Mutating a nanobody against a DUF1292 protein

The starting design was a nanobody lying across the strands and loops of a DUF1292 domain-containing protein, using all three of its binding loops (CDRs) and part of its framework. The structures and binding effects here came from model predictions, so experiments might show something different.

Target: MQITTASLIVNPCDDEYDDMALLCCHSEDGELFSLTRFPDENEVEITIRDDKTHTVSSLKVTFSAERLLVEIDPADGNELDGHKVFEIHHSTSADELRDVEETLQIILENVGTYVSEIA

Starting nanobody: QVQLQESGGGLVQAGGSLRLSCAASGNTSNILLTGWYRQAPGKEREFVASIFGNGGTNYADSVKGRFTISRDNAKNTVYLQMNSLKPEDTAVYYCAVIELQGPRRPEYYKYWGQGTQVTVSS

Predicted complex (target, then binder):
Amino acid sequence: MQITTASLIVNPCDDEYDDMALLCCHSEDGELFSLTRFPDENEVEITIRDDKTHTVSSLKVTFSAERLLVEIDPADGNELDGHKVFEIHHSTSADELRDVEETLQIILENVGTYVSEIA
Amino acid sequence: QVQLQESGGGLVQAGGSLRLSCAASGNTSNILLTGWYRQAPGKEREFVASIFGNGGTNYADSVKGRFTISRDNAKNTVYLQMNSLKPEDTAVYYCAVIELQGPRRPEYYKYWGQGTQVTVSS
């Protein structure tokens, strides 16, 4: 699944939602993509196309200044319209990239693999 | 629930400008983003622009450089400034919000306004 967005929006700890960590974006096609994590759980929730939501217990996320790559087990892709790879092309400003990286590390703690390609 | 009211549509000559407004009322505390969409006769609804609560914006390629989305938080109103209008911009313009709901698992709900007509004559 290919997504193009102007920026990634993050909240590392939303105390109104039990300290939920959030990464989301709104595509140039007008659709929401999000990753959410509750710190007391061992799952990440993925939302595509505004309202298709599935929780995964394993994923790999690669993050660079221009790209966010999310890879899930093929079995989980059946619940997300058959997609097992999500490639987000983003233009998030350079001074926000660190906040995105820190939020991703929170989201993926003990659940996924984080690969940083930030120089 | 959130109720949305669009305004500011009308008839304008090509090259002209219009400003659309989307006023939100009701329980607006959980709005994640507000977007503008449009639908021309015989076509599918298409994305125009969106703005997050923190100010991040997105635009469709067809409107970049001509349209600007902005927010007035005191009025709970999102604006779409449309400049350099073309006949192909003729459509019904819809405001939509995505709300983050749910007590534990966030649920995303999309609410639509009733639409406002924009007609650009050559």

Numbering is sequential along each chain, not by an antibody scheme. The nanobody's Leu33, Tyr37, Phe47, Ser50, Phe52 and Asn58 gathered around target His26. CDR3 reached across target Leu32, Ser34 and Thr47 toward Tyr17, Phe38 and several acidic residues. Each mutant was built on the best design so far, called the template.

F52D changed CDR2's Phe52, which rested against target Ile9, Cys24, Cys25 and His26. When it was introduced into the template, predicted binding declined sharply. The aspartate kept Ile9 and hydrogen-bonded to target Ser7 but lost the other contacts. A small, charged side chain was probably poor cover for this largely nonpolar patch.

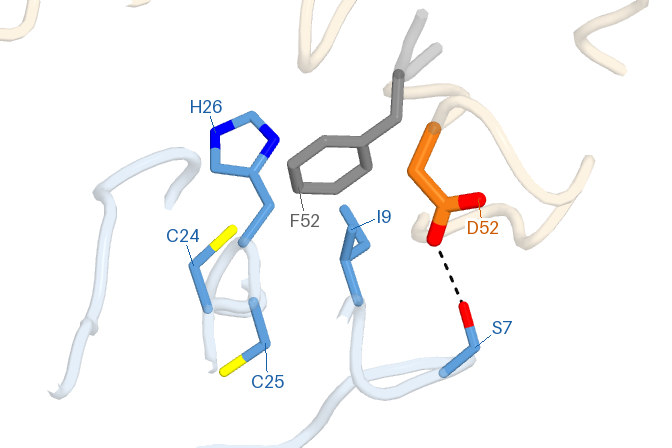
F52D beside target Ser7, Ile9 and Cys24 to His26, with the old side chain gray, the new one orange and target residues blue. Throughout, dashed lines are the polar contacts of just the one model drawn; the description keeps to bonds found in a majority of the models.

I98F replaced a CDR3 isoleucine that touched target Leu32. Compared with the template, it was predicted to reduce affinity. The ring still reached that leucine, but the nanobody shifted, and its Leu33 and Tyr37 lost contact with target His26 and Gly30, respectively. The ring may have been too bulky to fit without moving its neighbors.

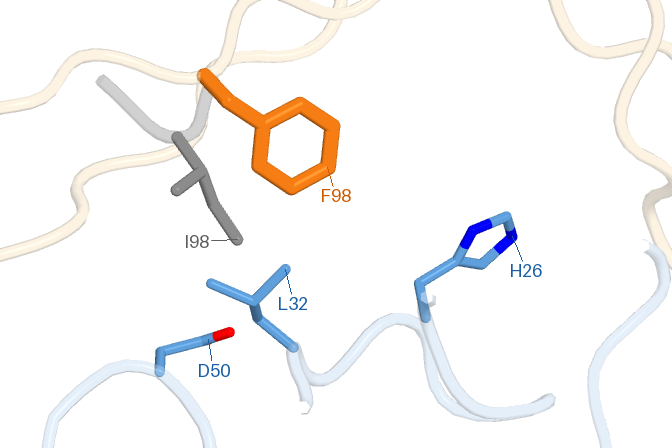
I98F with target His26, Leu32 and Asp50.

Y108D removed a CDR3 tyrosine that lay against target Leu32 and Thr47 and hydrogen-bonded to Ser34. In the model, this made the nanobody a much looser binder. The mutant could not be placed reliably on the target, so its contacts were unknown, though losing the ring's broad contact with the strands was a plausible cause.

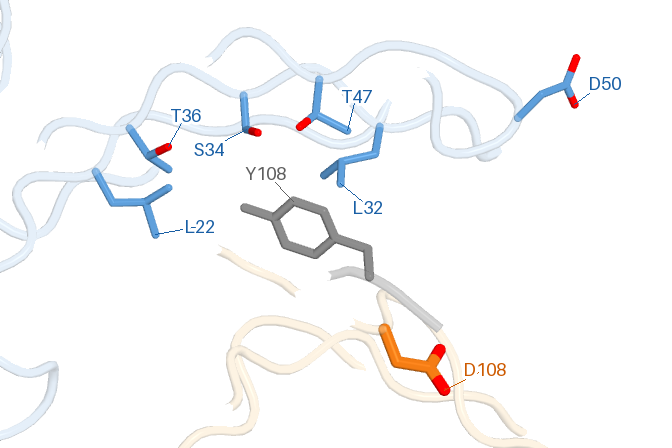
Y108D with target residues including Leu32, Ser34 and Thr47.

T57V altered a CDR2 threonine that only grazed target Ala6. Introducing it decreased predicted affinity. Valine, similar in shape but without the hydroxyl, made no consistent contact with the target, and the contacts did not explain the decline.

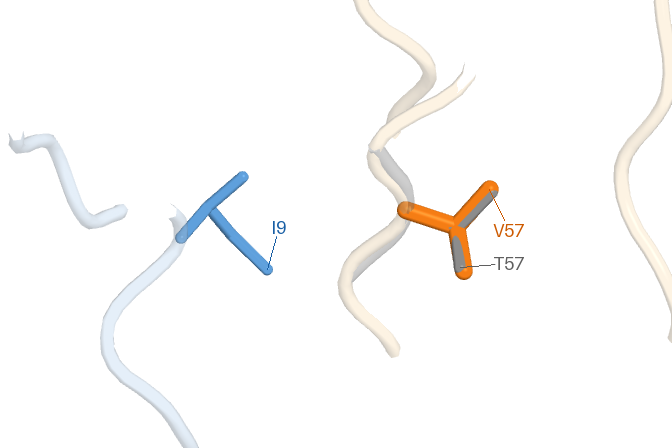
T57V near target Ile9, with the old binder laid onto the new pose.

G56T added a side chain to CDR2's Gly56, which had brushed target Ser7. With this mutation in the template, predicted binding improved. Thr56 settled against target Ile9, probably extending the nonpolar contact that the nanobody's Phe52 already made there. This mutant replaced the starting design as the template.

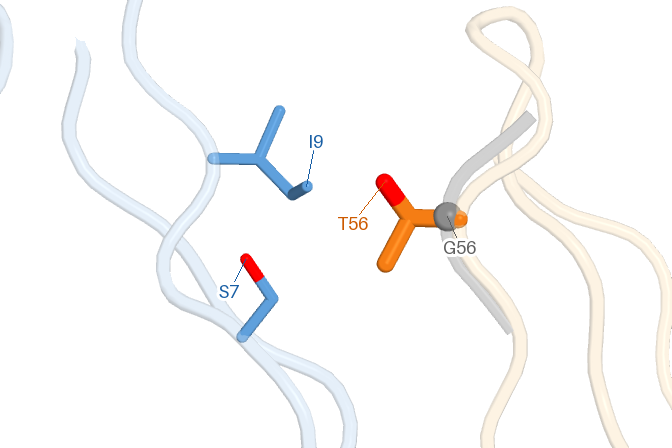
G56T with target Ser7 and Ile9.

I98M changed the nanobody's Ile98, which now touched both Leu32 and Asp50 of the target. It was predicted to preserve affinity, and the template stayed as it was. Methionine kept both contacts, although CDR1 lost its links to target Tyr17 and Leu32. A flexible nonpolar chain seemed easier to accommodate here than a rigid ring.

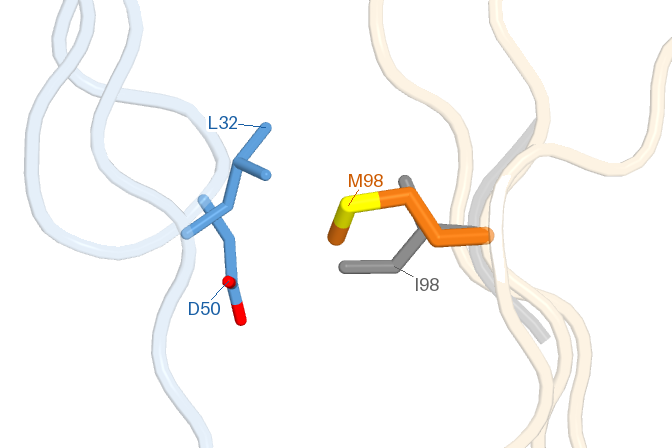
I98M with target Leu32 and Asp50.

F52Y added a hydroxyl to the CDR2 ring covering target Ile9 and Cys24 to His26. The modelled result was a much looser binder than the template. Tyr52 left that patch and only skimmed target Leu22, while contacts in CDR1 and the framework also slipped. Together with F52D, this suggested that the site had little tolerance for a polar group.

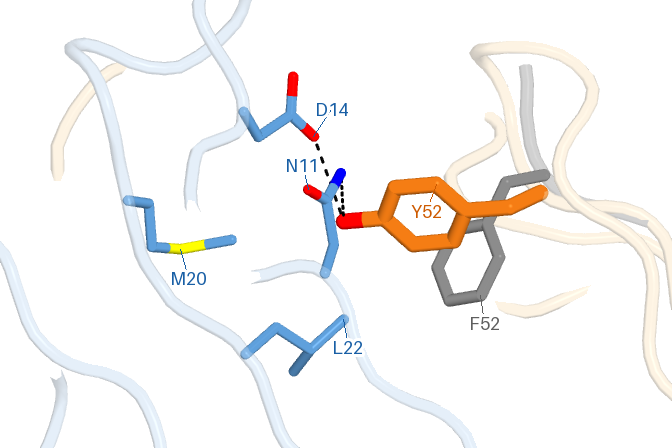
F52Y near target Asn11, Asp14, Met20 and Leu22, with the old binder laid onto the new pose.

R105D reversed the charge of a CDR3 arginine that formed salt bridges with target Glu41 and Glu43. It left predicted affinity about unchanged and was not kept. Asp105 found no lasting partner, while the nanobody's Pro103 and Arg104 gained packing against target Tyr17 and Asp18. Either those contacts compensated or the bridges had been worth little, as is common for charge pairs exposed to water.

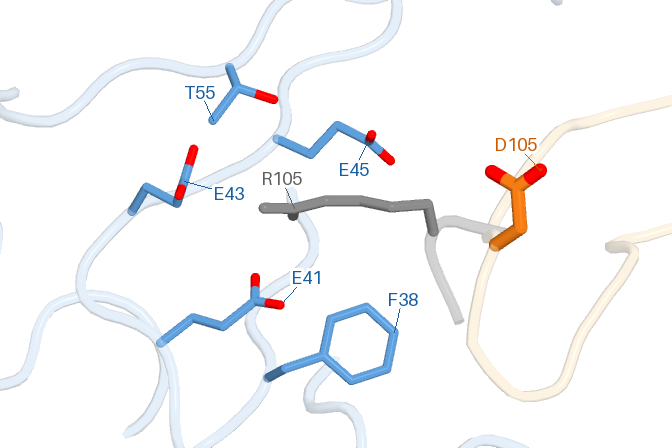
R105D with target residues including Glu41, Glu43 and Glu45.

E107R reversed the charge of CDR3's Glu107, which had no stable contact with the target. When it entered the template, computed binding improved. Arg107 formed a salt bridge with Glu45 on a target strand, so the gain probably came from putting a positive charge in place of a negative one near an acidic surface. The mutation was carried forward with G56T.

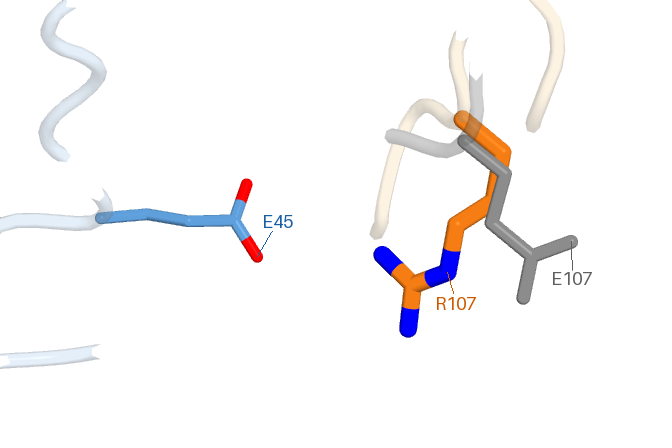
E107R with target Glu45.

L33F enlarged a CDR1 leucine that leaned on target His26. Relative to the template, it was predicted to reduce affinity greatly. Phe33 reached both His26 and Leu32 of the target, but the nanobody's own Leu32, Phe52 and Asn58 lost contacts with target Leu32, Cys25 and Thr5, respectively. The added bulk likely disturbed a closely fitted region.

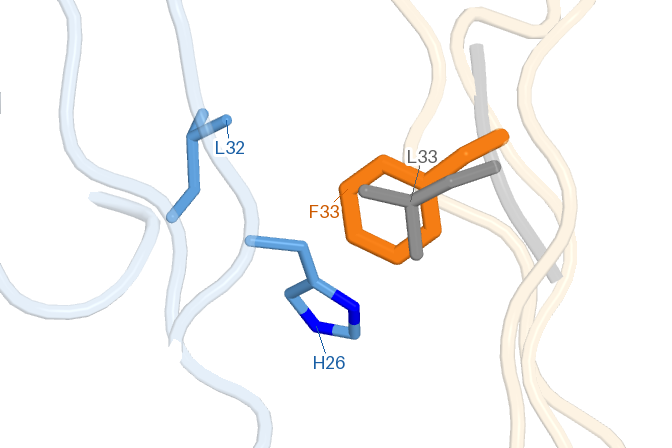
L33F with target His26 and Leu32.

N30S, G102P and R104G came together. In CDR1, Asn30 had hydrogen-bonded to target Tyr17. In CDR3, Gly102 had grazed that same tyrosine, while Arg104 touched target Asp18 and formed salt bridges with Asp40 and Glu41. The combination made the nanobody a tighter binder in the model and became the template. Ser30 and Gly104 had no persistent contacts, and Pro102 still only grazed the tyrosine, so the contacts did not explain the gain. Proline and glycine may have favored a better loop shape, but no single mutation could be credited.

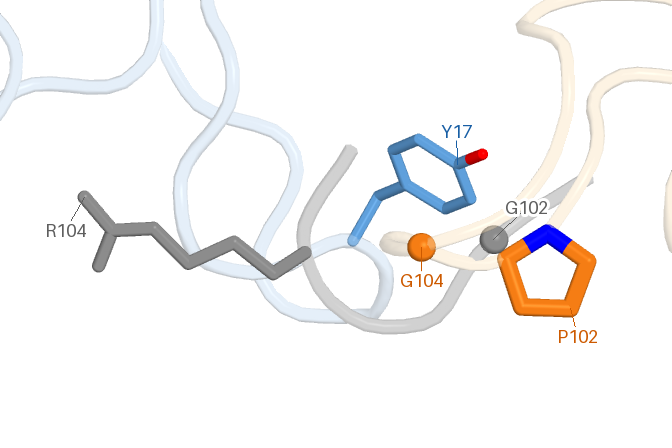
R104G and G102P near target Tyr17, with the old binder laid onto the new pose.

I98Y replaced the CDR3 isoleucine lying against target Leu32 and Asp50. Introducing it decreased predicted affinity. Tyr98 kept those partners and added hydrogen bonds to target His26, Asp50 and the Gly30 backbone, but the nanobody's Pro103 came away from target Tyr17 and Asp18. As with phenylalanine, a ring here seemed to cost more elsewhere than it gained locally.

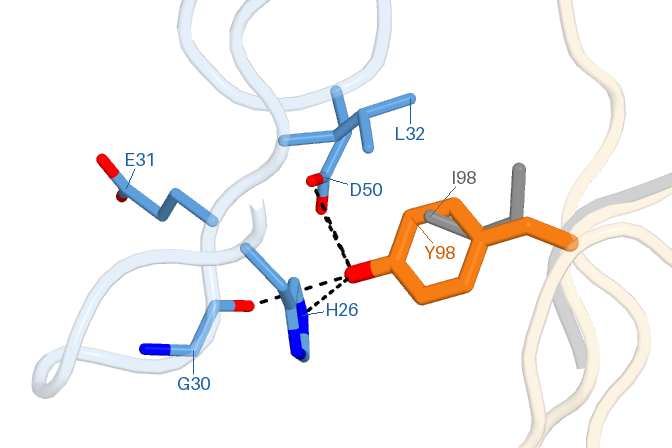
I98Y with target His26, Gly30, Glu31, Leu32 and Asp50.

T56G, N58T and P103G spanned CDR2 and CDR3. Thr56 had touched target Ile9, and Pro103 target Tyr17 and Asp18, while Asn58 had hydrogen-bonded to target Thr5 and the backbones of Ala6 and His26. With all three mutations in the template, predicted binding declined. Neither glycine held a contact. Thr58 met target Glu28 but kept only the hydrogen bond to the His26 backbone. Lost packing and lost hydrogen bonds could both have contributed.

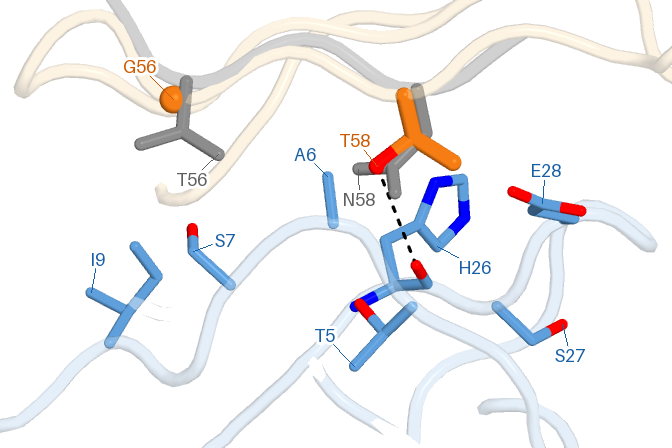
N58T and T56G with target residues including Thr5, Ala6, Ile9, His26 and Glu28.

T56G, P102G and R107E restored three starting residues. Thr56 had rested on target Ile9, Pro102 had brushed target Tyr17, and Arg107 had lain along target Met20 and Phe38 while pairing with Glu45. The set was predicted to reduce affinity sharply. The glycines made only glancing contacts and Glu107 held none, although the nanobody's Arg105 picked up target Phe38, Glu41 and Glu45. The decline fit the earlier gains from G56T and E107R, without showing each reversal's share.

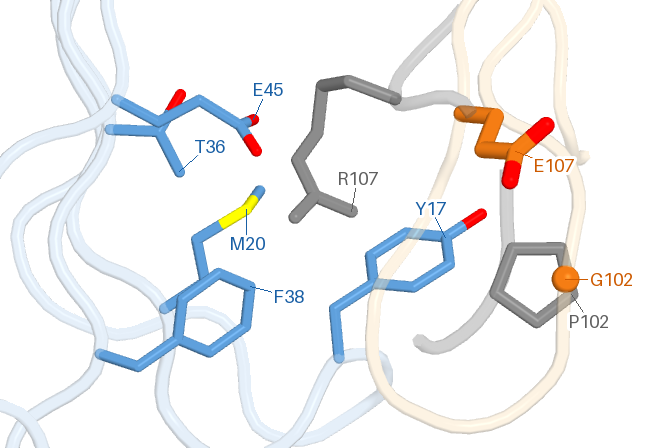
R107E and P102G with target Tyr17, Met20, Thr36, Phe38 and Glu45.

S50H, N58W and Y59N all fell in CDR2. Ser50 had hydrogen-bonded to target His26, Asn58 had bonded to target Thr5, Ala6 and His26, and Tyr59 had lightly touched target Glu28. The mutant was modelled as a far looser binder. His50 kept the serine's contacts, but Trp58 traded the asparagine's hydrogen bonds for packing against target Ala6 and Glu28, and Asn59 had no regular partner. Framework residues Tyr37 and Phe47 lost their hold on target His26, and Lys64 its bridge to target Glu28. The larger side chains may have crowded the histidine's surroundings.

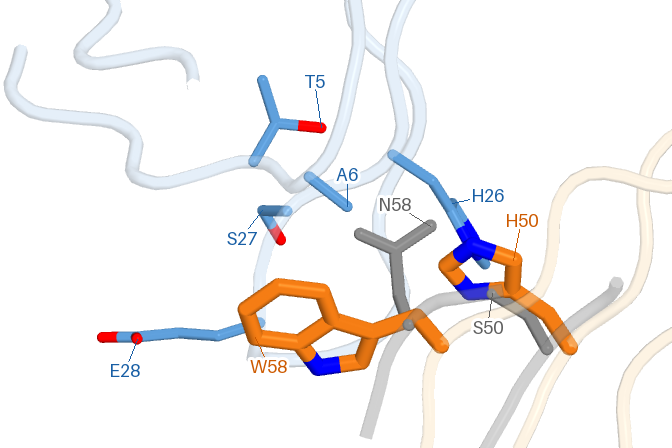
N58W and S50H with target Thr5, Ala6, His26, Ser27 and Glu28.

Y108R replaced the CDR3 tyrosine that covered target Leu32, Ser34 and Thr47. Introducing it greatly decreased predicted affinity. Arg108 only skimmed target Asp50 and Asp51, and the nanobody's Tyr37 and Asn58 lost hydrogen bonds to target His26. With either charge faring poorly, this position appeared to need the tyrosine's flat ring, perhaps with its hydroxyl too.

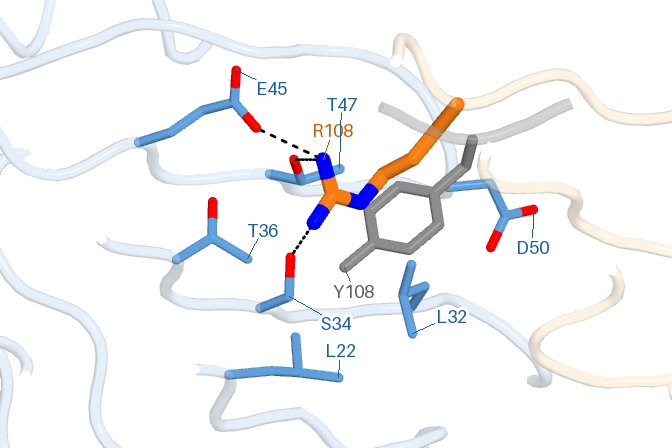
Y108R with target residues including Leu32, Ser34, Thr47 and Asp50.

N54D put a charge on CDR2's Asn54, by then only in light contact with target Ile9. When it was added to the template, predicted binding held steady, and the mutation was not kept. Asp54 touched that isoleucine just as lightly, probably sitting too near the edge of the interface for its charge to matter.

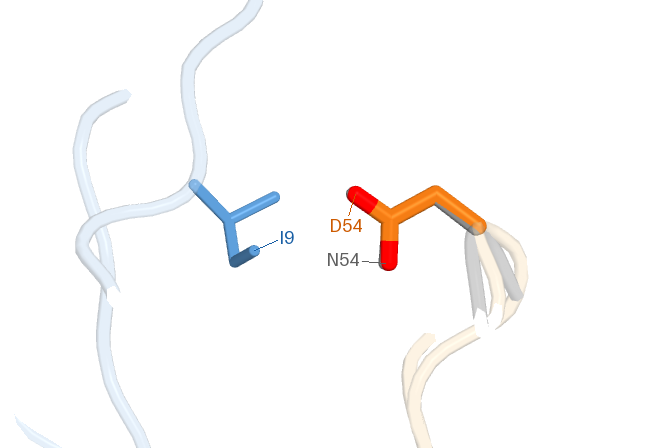
N54D with target Ile9.

L32V, Y59W and R107Y changed one residue in each CDR. The nanobody's Leu32 had nestled against target Cys24 and Leu32, Tyr59 had grazed target Glu28, and Arg107 had engaged target Met20, Phe38 and Glu45. Compared with the template, the trio was predicted to reduce affinity steeply. The nanobody shifted, and all three new side chains made only marginal contacts. Shorter reach at position 32 and the lost salt bridge at 107 were plausible causes, though they could not be separated.

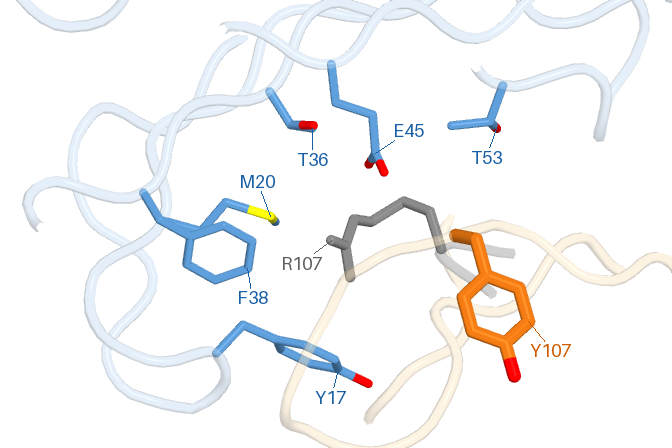
R107Y with target residues including Met20, Phe38, Glu45 and Thr53.

The best design overall carried N30S, G56T, G102P, R104G and E107R. It was predicted to bind far better than the starting nanobody, with a confidently modelled interface.

Final nanobody: QVQLQESGGGLVQAGGSLRLSCAASGNTSSILLTGWYRQAPGKEREFVASIFGNGTTNYADSVKGRFTISRDNAKNTVYLQMNSLKPEDTAVYYCAVIELQPPGRPRYYKYWGQGTQVTVSS

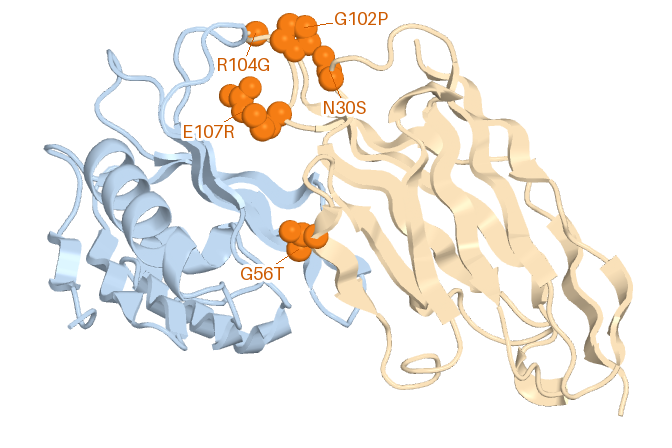
The final complex, with the target pale blue, the binder pale orange and the side chains that differ from the start as orange spheres.

The predictions favored a binder that fitted closely around target His26, with Leu33, Tyr37, Phe47, a small Ser50 and a hydrogen-bonding Asn58, although Tyr37 and Phe47 were never varied and Ser50 and Asn58 changed only in combinations. They favored a nonpolar Phe52 over target Ile9 and the neighboring cysteines, with a threonine beside it at 56. In CDR3, they preferred isoleucine or methionine at 98, tyrosine at 108 across the strands, and arginine at 107 facing target Glu45.

The binder's salt bridges from positions 104 and 105 looked dispensable, and position 54 tolerated an acid. The changes to avoid, by these predictions, were polar groups at binder position 52, charges at 108, valine at 57, and aromatic rings at 33 or 98, even where a ring added contacts of its own.